The target is a ribbon-helix-helix CopG domain-containing protein from Betaproteobacteria.

Target sequence: MTNYTEEHRVEEDTSDKLRILIEESGLTQNEALARFNRGQARKMALRTLKSYLASRDAKTRINCSDAILERMRKVLRQT

Starting nanobody, numbered sequentially along the chain: QVQLQQSGGGLVQAGGSLRLSCAASGRTDIIKVVGWFRQAPGKEREFVGGIFLLSRRATYADSVRGRFTISRDDAKATVYLQMNSLKPEDTAVYYCATGYLGGSLDRESEYDIWGQGTQVTVSS

A model of the two together, with the target as the first chain:
């Protein structure tokens, strides 16, 4: 039997959802980014992804759009 | 390519306990989240609790926190819902669900495959 640690999460914005999605995929940020960029004419830079994933208190934190979140969901589902 | 088989429901007196089972078969390696939902007569289906399989983290609805516990037998690809201190208001059809993305636990749209449902009835 595997014990599970209860986590009480605060209301999450789109960047928090993106972070959780990548963390729970088991992929590194570089691996997730490579999948995100596959077939794209304009590629997301790693620094942009890191800004989306920065801590809530970081000055570099920016929120990603819903479209970015939904594309990441799509590309990670195919693993 | 994932199939879910639920078991373990039934009738129990208030204050009693039940353990529900959700056995997965097929491509179980792609499952990222498991959730439990319930639907009482005349009500909308609601989240009960869920787990992230990779990080081994769980979340529960406030109405069941402290009384219900989710566990997993990895060898059997089976997730359990241990329900203690049952109340008549816990009466519902209980559903397990699995999702191929680890985005969130409490939203029905995050789940791809649903179990058939198991009736739990708690008498006073």
């Amino acid at each position: 039997m595997t014990n599970y640690t209860e986590e009480h999460r605060v209301e999450e914005d789109t960047s928090d959802k993106l972070r959780i999605l990548i963390e729970e995929s088991g992929l590194t940020q570089n691996e997730a980014l490579a999948r995100f960029n596959r077939g794209q004419a304009r590629k997301m830079a790693l620094r942009t992804l890191k800004s989306y994933l920065a801590s809530r208190d970081a000055k570099t934190r920016i929120n990603c759009s819903d479209a970015i979140l939904e594309r990441m969901r799509k590309v990670l589902r195919q693993t | 390519q994932v199939q879910l088989q639920q078991s373990g429901g039934g009738l129990v007196q208030a204050g009693g306990s039940l353990r529900l089972s959700c056995a997965a078969s097929g491509r179980t390696d792609i499952i990222k989240v498991v959730g439990w939902f319930r639907q009482a007569p005349g009500k909308e289906r609601e989240f009960v609790g869920g787990i992230f399989l990779l990080s081994r983290r769980a979340t529960y609805a406030d109405s069941v926190r402290g009384r219900f516990t989710i566990s997993r037998d990895d060898a059997k690809a089976t997730v359990y819902l241990q329900m203690n201190s049952l109340k008549p208001e816990d009466t519902a059809v209980y559903y397990c669900a699995t999702g191929y993305l680890g985005g969130s636990l409490d939203r029905e749209s995050e789940y791809d495959i649903w179990g058939q449902g198991t009736q739990v009835t708690v008498s006073s």

All structures and outcomes here are computed rather than measured, and real binding may differ.

Problem: Does changing arginine 56 to leucine and alanine 58 to threonine, both in CDR2, make this nanobody a better binder?

Solution: No, it is predicted to be about the same. Arg56 touches target Thr2, Tyr4 and Thr5, whereas leucine makes no lasting contact. Position 58 shifts its backbone hydrogen bonds from target Thr5 and Glu7 to Glu6 and His8, and binder Arg57 gains a salt bridge to target Glu23. Gains and losses may cancel. The starting design remains the parent sequence, the best so far and the basis for the next mutant.

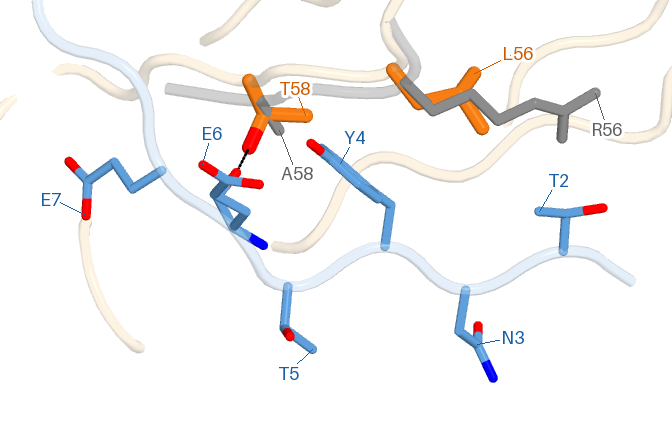
Arginine 56 to leucine and alanine 58 to threonine beside target Thr2 to Glu7, with old side chains gray, new ones orange and target residues blue. Throughout, dashed lines are the polar contacts of just the one model drawn; a bond that most other predictions lack is treated as absent in the text.

Problem: Does the phenylalanine 52 to tyrosine mutant, in CDR2, enhance binding?

Solution: No, it greatly reduces predicted binding. Phe52 rests against Ile20 and Glu24 on a target helix, while the mutant cannot be placed reliably. The contacts do not explain why an added hydroxyl costs so much here.

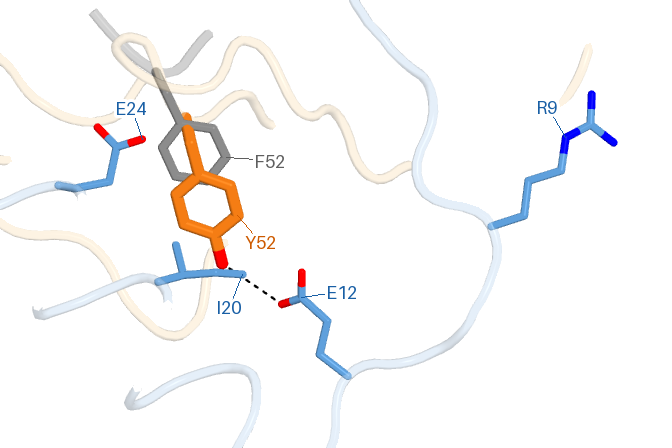
Phenylalanine 52 to tyrosine with target Arg9, Glu12, Ile20 and Glu24.

Problem: Is leucine 101 to valine with glutamate 110 to aspartate, both in CDR3, an upgrade?

Solution: Yes, a predicted upgrade. Val101 keeps leucine's contacts with target Leu21, Arg73, Leu76 and Arg77, and Asp110 keeps the salt bridge to target Arg73 while also nestling against it. Binder Arg107 trades an unfavorable neighbor, target Lys17, for a salt bridge with Glu70. Shorter side chains may allow a closer fit, though neither replacement can be credited alone. Both enter the parent sequence.

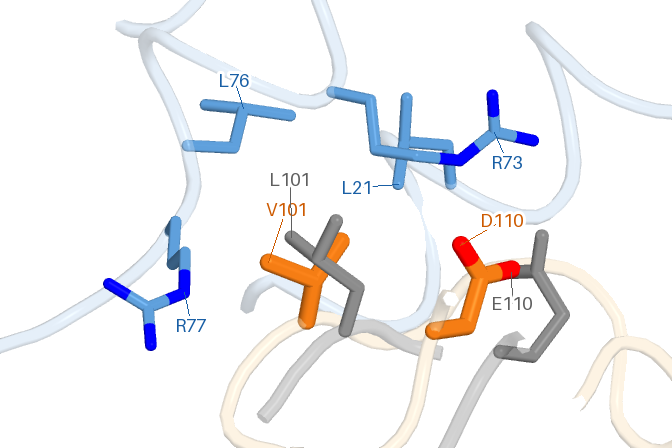
Leucine 101 to valine and glutamate 110 to aspartate with target Leu21, Arg73, Leu76 and Arg77.

Problem: What is your verdict on serine 104 to arginine in CDR3: a help, a hindrance, or neither?

Solution: A major hindrance, the prediction says. Ser104 only grazes target Lys17 and Arg73, and the mutant has no dependable binding position. A long, positive side chain plausibly suits these positive neighbors poorly.

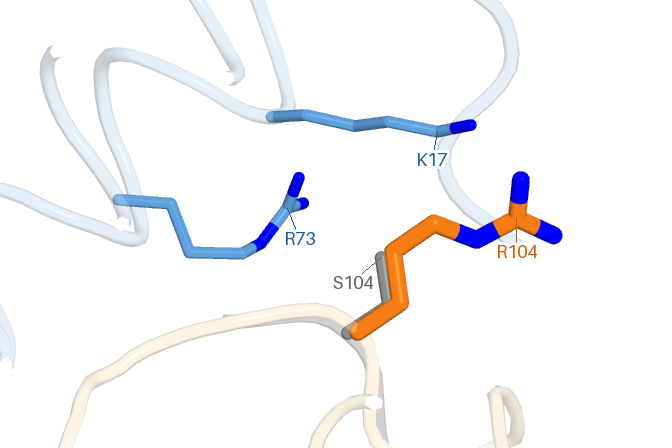
Serine 104 to arginine, overlaid on the parent's pose, with target Lys17 and Arg73.

Problem: With glycine 102 to leucine and aspartate 106 to tyrosine in CDR3, is the mutant stronger or weaker than the parent sequence?

Solution: Much weaker, as modelled. Gly102 brushes target Ile20, Leu21 and Glu24, and Asp106 has no stable contact. The mutant finds no convincing fit. Leucine may crowd the target helix, but either replacement could be responsible.

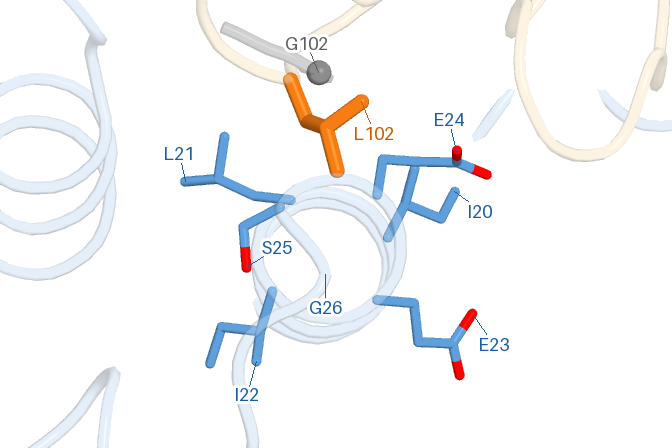
Glycine 102 to leucine, overlaid on the parent's pose, with target Ile20 to Gly26.

Problem: How does phenylalanine 52 to proline affect recognition of the target?

Solution: Predicted recognition suffers badly. The aromatic ring that lies against target Ile20 and Glu24 is gone, and no reliable complex emerges. Proline may also distort the CDR2 backbone.

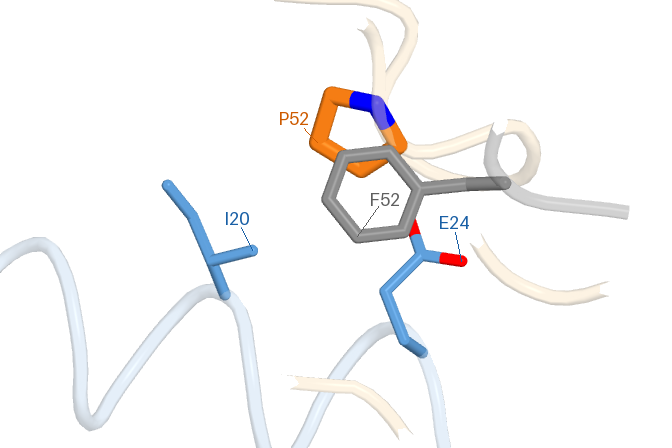
Phenylalanine 52 to proline with target Ile20 and Glu24.

Problem: Does alanine 58 to glutamate make this a better binder?

Solution: No, it is expected to be much the same. Alanine's backbone hydrogen bonds to target Thr5 and Glu7 disappear, and the binder shifts, leaving glutamate without a lasting contact. Those bonds seem dispensable. The parent sequence is kept.

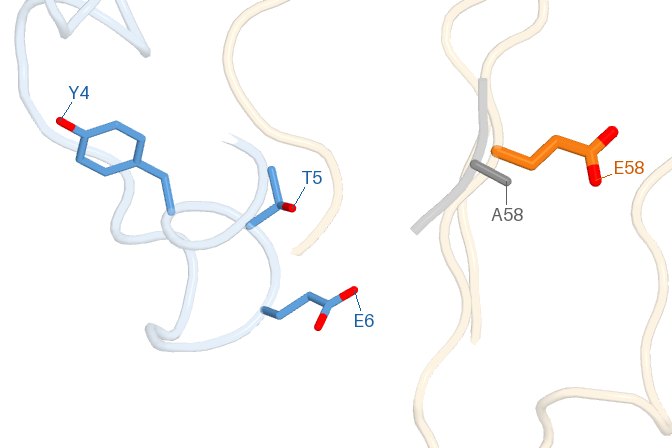
Alanine 58 to glutamate with target Tyr4, Thr5 and Glu6.

Problem: Does combining arginine 27 to histidine in CDR1 with glycine 102 to glutamate enhance binding?

Solution: No, predicted binding falls sharply. In the parent sequence, Arg27 hydrogen-bonds to the backbone of target Thr79 and Gly102 skims the helix at Glu24. The mutant has no trustworthy placement. Losing that bond or crowding the helix could each contribute.

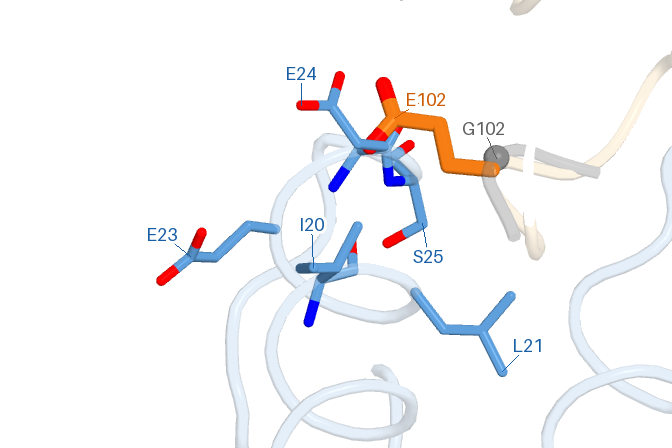
Glycine 102 to glutamate, overlaid on the parent's pose, with target Ile20, Leu21, Glu23, Glu24 and Ser25.

Problem: Is serine 55 to tyrosine in CDR2 an upgrade?

Solution: No, a large predicted downgrade. Ser55 hydrogen-bonds to target Glu24 through both side chain and backbone, while the mutant cannot be positioned with confidence. Tyrosine's hydroxyl probably sits too far out to take over serine's role.

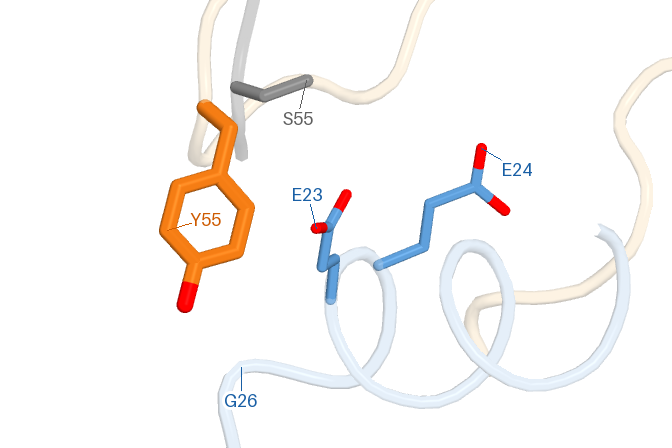
Serine 55 to tyrosine with target Glu23, Glu24 and Gly26.

Problem: In the parent sequence carrying Val101 and Asp110, is phenylalanine 52 to tyrosine a help, a hindrance, or neither?

Solution: A predicted help. Tyr52 lies against target Ile20 and Glu24 as phenylalanine does, and binder Val101 loses touch with target Leu21. These contacts explain neither the gain nor the reversal from the earlier tyrosine mutant. The effect may depend on the CDR3 replacements, or reflect uncertainty in the prediction. Tyr52 is carried forward.

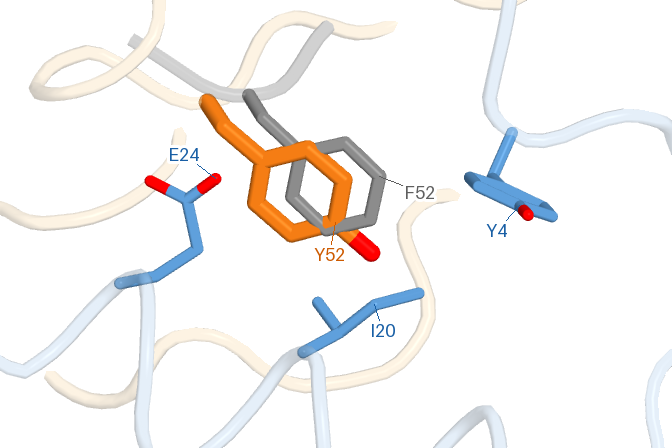
Phenylalanine 52 to tyrosine with target Tyr4, Ile20 and Glu24.

Problem: Is the tyrosine 100 to arginine mutant, in CDR3, stronger or weaker than the parent sequence?

Solution: Neither; it is predicted to bind about equally. Tyr100 leans on Arg77 and Gln78 in the target's C-terminal tail, with a backbone hydrogen bond to Gln78. Arginine also lies along Arg77, and hydrogen-bonds to its backbone and to Thr79. This seems an even trade, and Tyr100 stays.

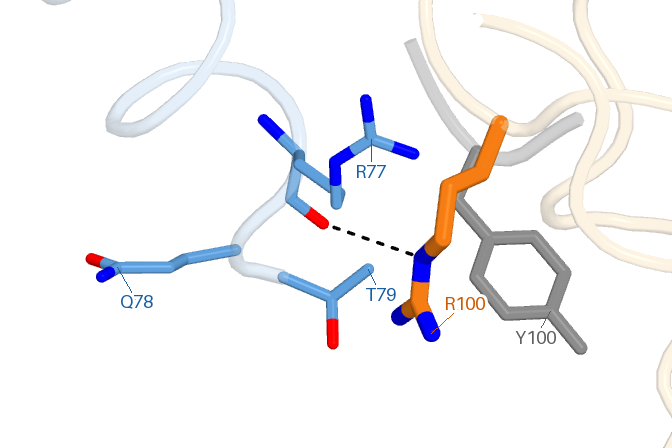
Tyrosine 100 to arginine with target Arg77, Gln78 and Thr79.

Problem: Can you help me understand what glycine 102 to phenylalanine does to recognition?

Solution: Computed recognition suffers severely. Glycine's light contact with target Ile20, Leu21 and Glu24 gives way to no credible fit at all. This replacement stands alone, suggesting that the position lacks room for a large side chain, as the leucine and glutamate mutants also hint.

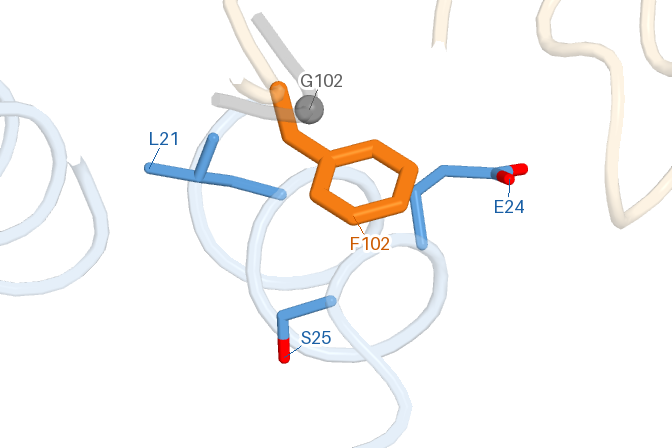
Glycine 102 to phenylalanine with target Leu21, Glu24 and Ser25.

Problem: Do alanine 58 to threonine and tyrosine 100 to phenylalanine make a better binder?

Solution: No, the prediction is little different. Ala58 by now only brushes the target's N-terminal stretch, whereas Thr58, in a shifted pose, touches Thr5 and hydrogen-bonds to the backbone from Glu6 to His8. Phe100 keeps target Gln78 but loses Arg77. The extra bonds bring no net gain, and neither replacement is kept.

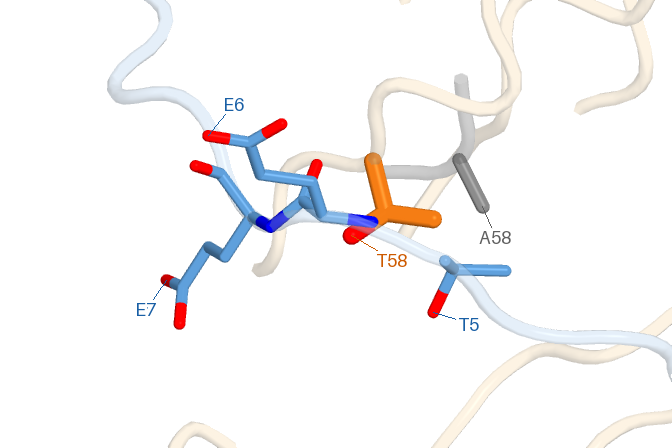
Alanine 58 to threonine with target Thr5, Glu6 and Glu7.

Problem: Does the tyrosine 100 to glycine mutant enhance binding?

Solution: No, it greatly reduces modelled binding. The side chain that covers target Arg77 and Gln78 is removed, and no reliable arrangement remains. Since arginine and phenylalanine are tolerated, the position seems to need a large side chain against the tail.

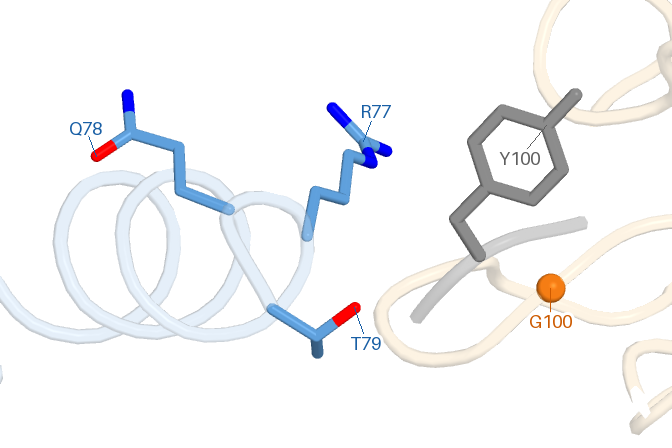
Tyrosine 100 to glycine with target Arg77, Gln78 and Thr79.

Problem: Is isoleucine 30 to arginine in CDR1 an upgrade?

Solution: Yes, an expected upgrade. Ile30 touches only target Gln78, while arginine also reaches Thr79 and hydrogen-bonds to its backbone. Binder Tyr100 gains contact with Thr79 too. A long hydrogen-bond donor probably suits this polar chain end. Arg30 joins the parent sequence.

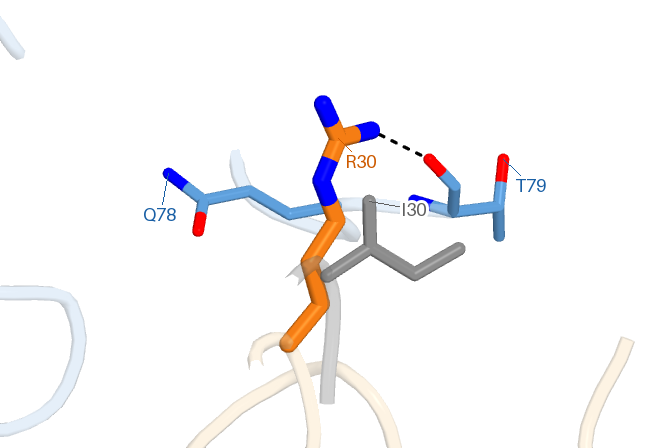
Isoleucine 30 to arginine with target Gln78 and Thr79.

Problem: Would you call lysine 32 to glycine in CDR1 a help, a hindrance, or neither?

Solution: A serious predicted hindrance. Lys32 rests on target Ser25 and hydrogen-bonds to Gln78, linking a helix to the tail. Glycine cannot span that gap, which may be why the mutant has no dependable placement.

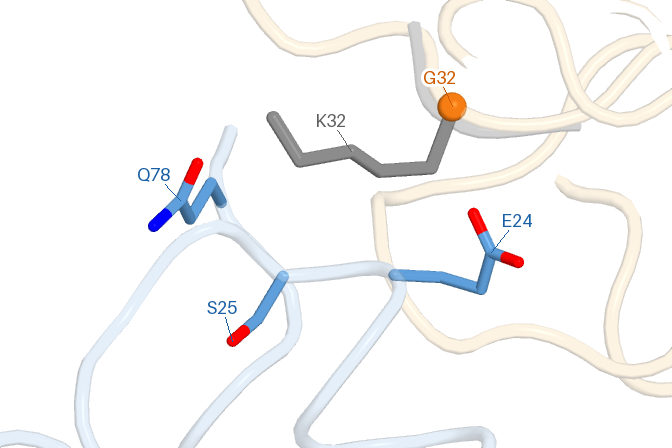
Lysine 32 to glycine, overlaid on the parent's pose, with target Glu24, Ser25 and Gln78.

Problem: Do serine 55 to arginine and, in CDR3, aspartate 112 to glutamine give a stronger binder or a weaker one?

Solution: A weaker one, by prediction. Arg55 loses serine's side-chain hydrogen bond to target Glu24 but gains salt bridges to Glu7 and Glu23. Neutral Gln112 gives up aspartate's salt bridge and scarcely reaches target Arg77. The losses appear to outweigh the gains, though the replacements cannot be judged separately.

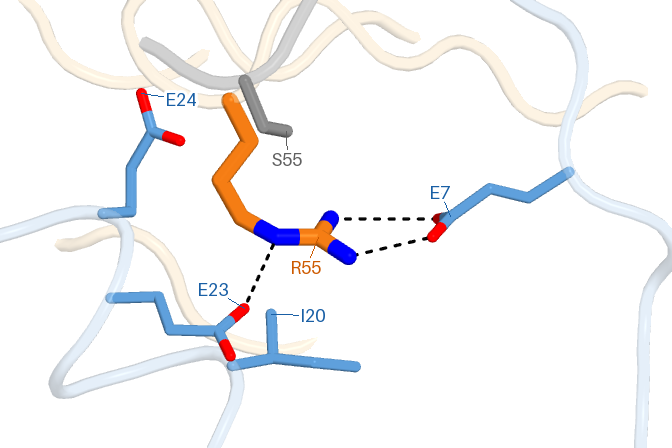
Serine 55 to arginine with target Glu7, Ile20, Glu23 and Glu24.

Problem: What does serine 104 to glycine do to recognition?

Solution: Predicted recognition suffers greatly. Serine's faint contact with target Lys17 and Arg73 vanishes, and farther away the binder's framework residues Arg72 and Asp74 lose their hydrogen bonds to target Thr2. The local contacts explain little. Since arginine also fares badly, serine may help hold CDR3 in shape.

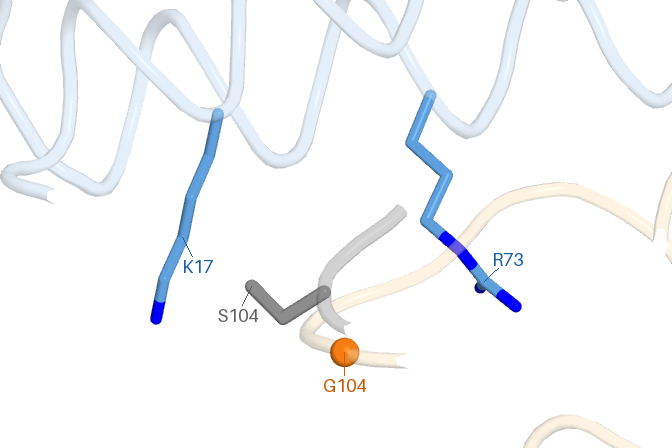
Serine 104 to glycine with target Lys17 and Arg73.

Problem: Do isoleucine 51 to valine in CDR2 and tyrosine 100 to glutamate make a better binder?

Solution: No, a worse one, as modelled. Val51 preserves the contact with target Tyr4, but Glu100 loses tyrosine's hold on Gln78 and Thr79, merely brushing Leu76 and Arg77. Binder Val101 and Arg107 also stop resting against target Arg73. Glutamate is the likelier cause, though it is not tested alone.

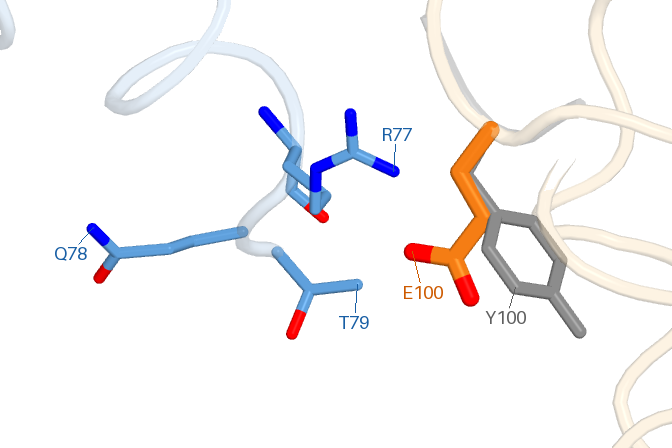
Tyrosine 100 to glutamate with target Arg77, Gln78 and Thr79.

The best design combines isoleucine 30 to arginine, phenylalanine 52 to tyrosine, leucine 101 to valine and glutamate 110 to aspartate. It is predicted to be far better than the start, with moderate confidence in its interface.

Final sequence: QVQLQQSGGGLVQAGGSLRLSCAASGRTDRIKVVGWFRQAPGKEREFVGGIYLLSRRATYADSVRGRFTISRDDAKATVYLQMNSLKPEDTAVYYCATGYVGGSLDRESDYDIWGQGTQVTVSS

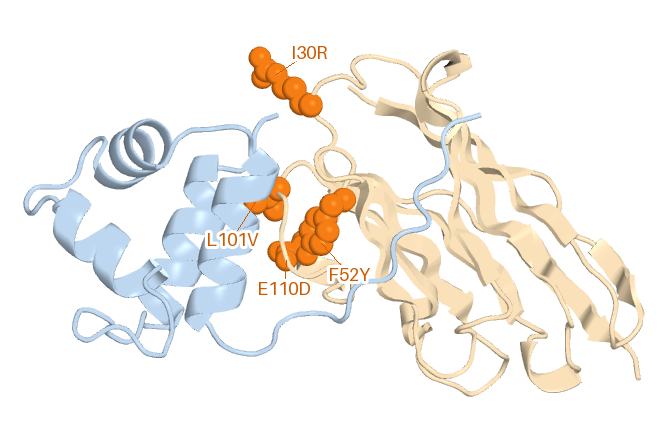
The final complex, with the target pale blue, the binder pale orange and side chains that differ from the start as orange spheres.

Against the target's helix from Ile20 to Ser25, the predictions favor an aromatic ring at binder position 52 (tyrosine only once Val101 and Asp110 are present), a small hydrogen-bonding serine at 55 and glycine at 102. At the target's tail, they favor long donors in binder Arg30 and Lys32 and a large side chain at 100. Compact, hydrophobic Val101 sits by target Leu76, while binder Asp110, Asp112 and Arg107 complement the charges of target Arg73, Arg77 and Glu70. CDR2 and the framework hold target Met1, Thr2 and Tyr4, although binder positions 56 and 58 appear tolerant.

The predictions argue against bulk at binder position 102, proline at 52, tyrosine at 55, glycine at 32 or 100, and arginine or glycine in place of Ser104. With less certainty, they also disfavor glutamate at 100 and removing the charge of Asp112.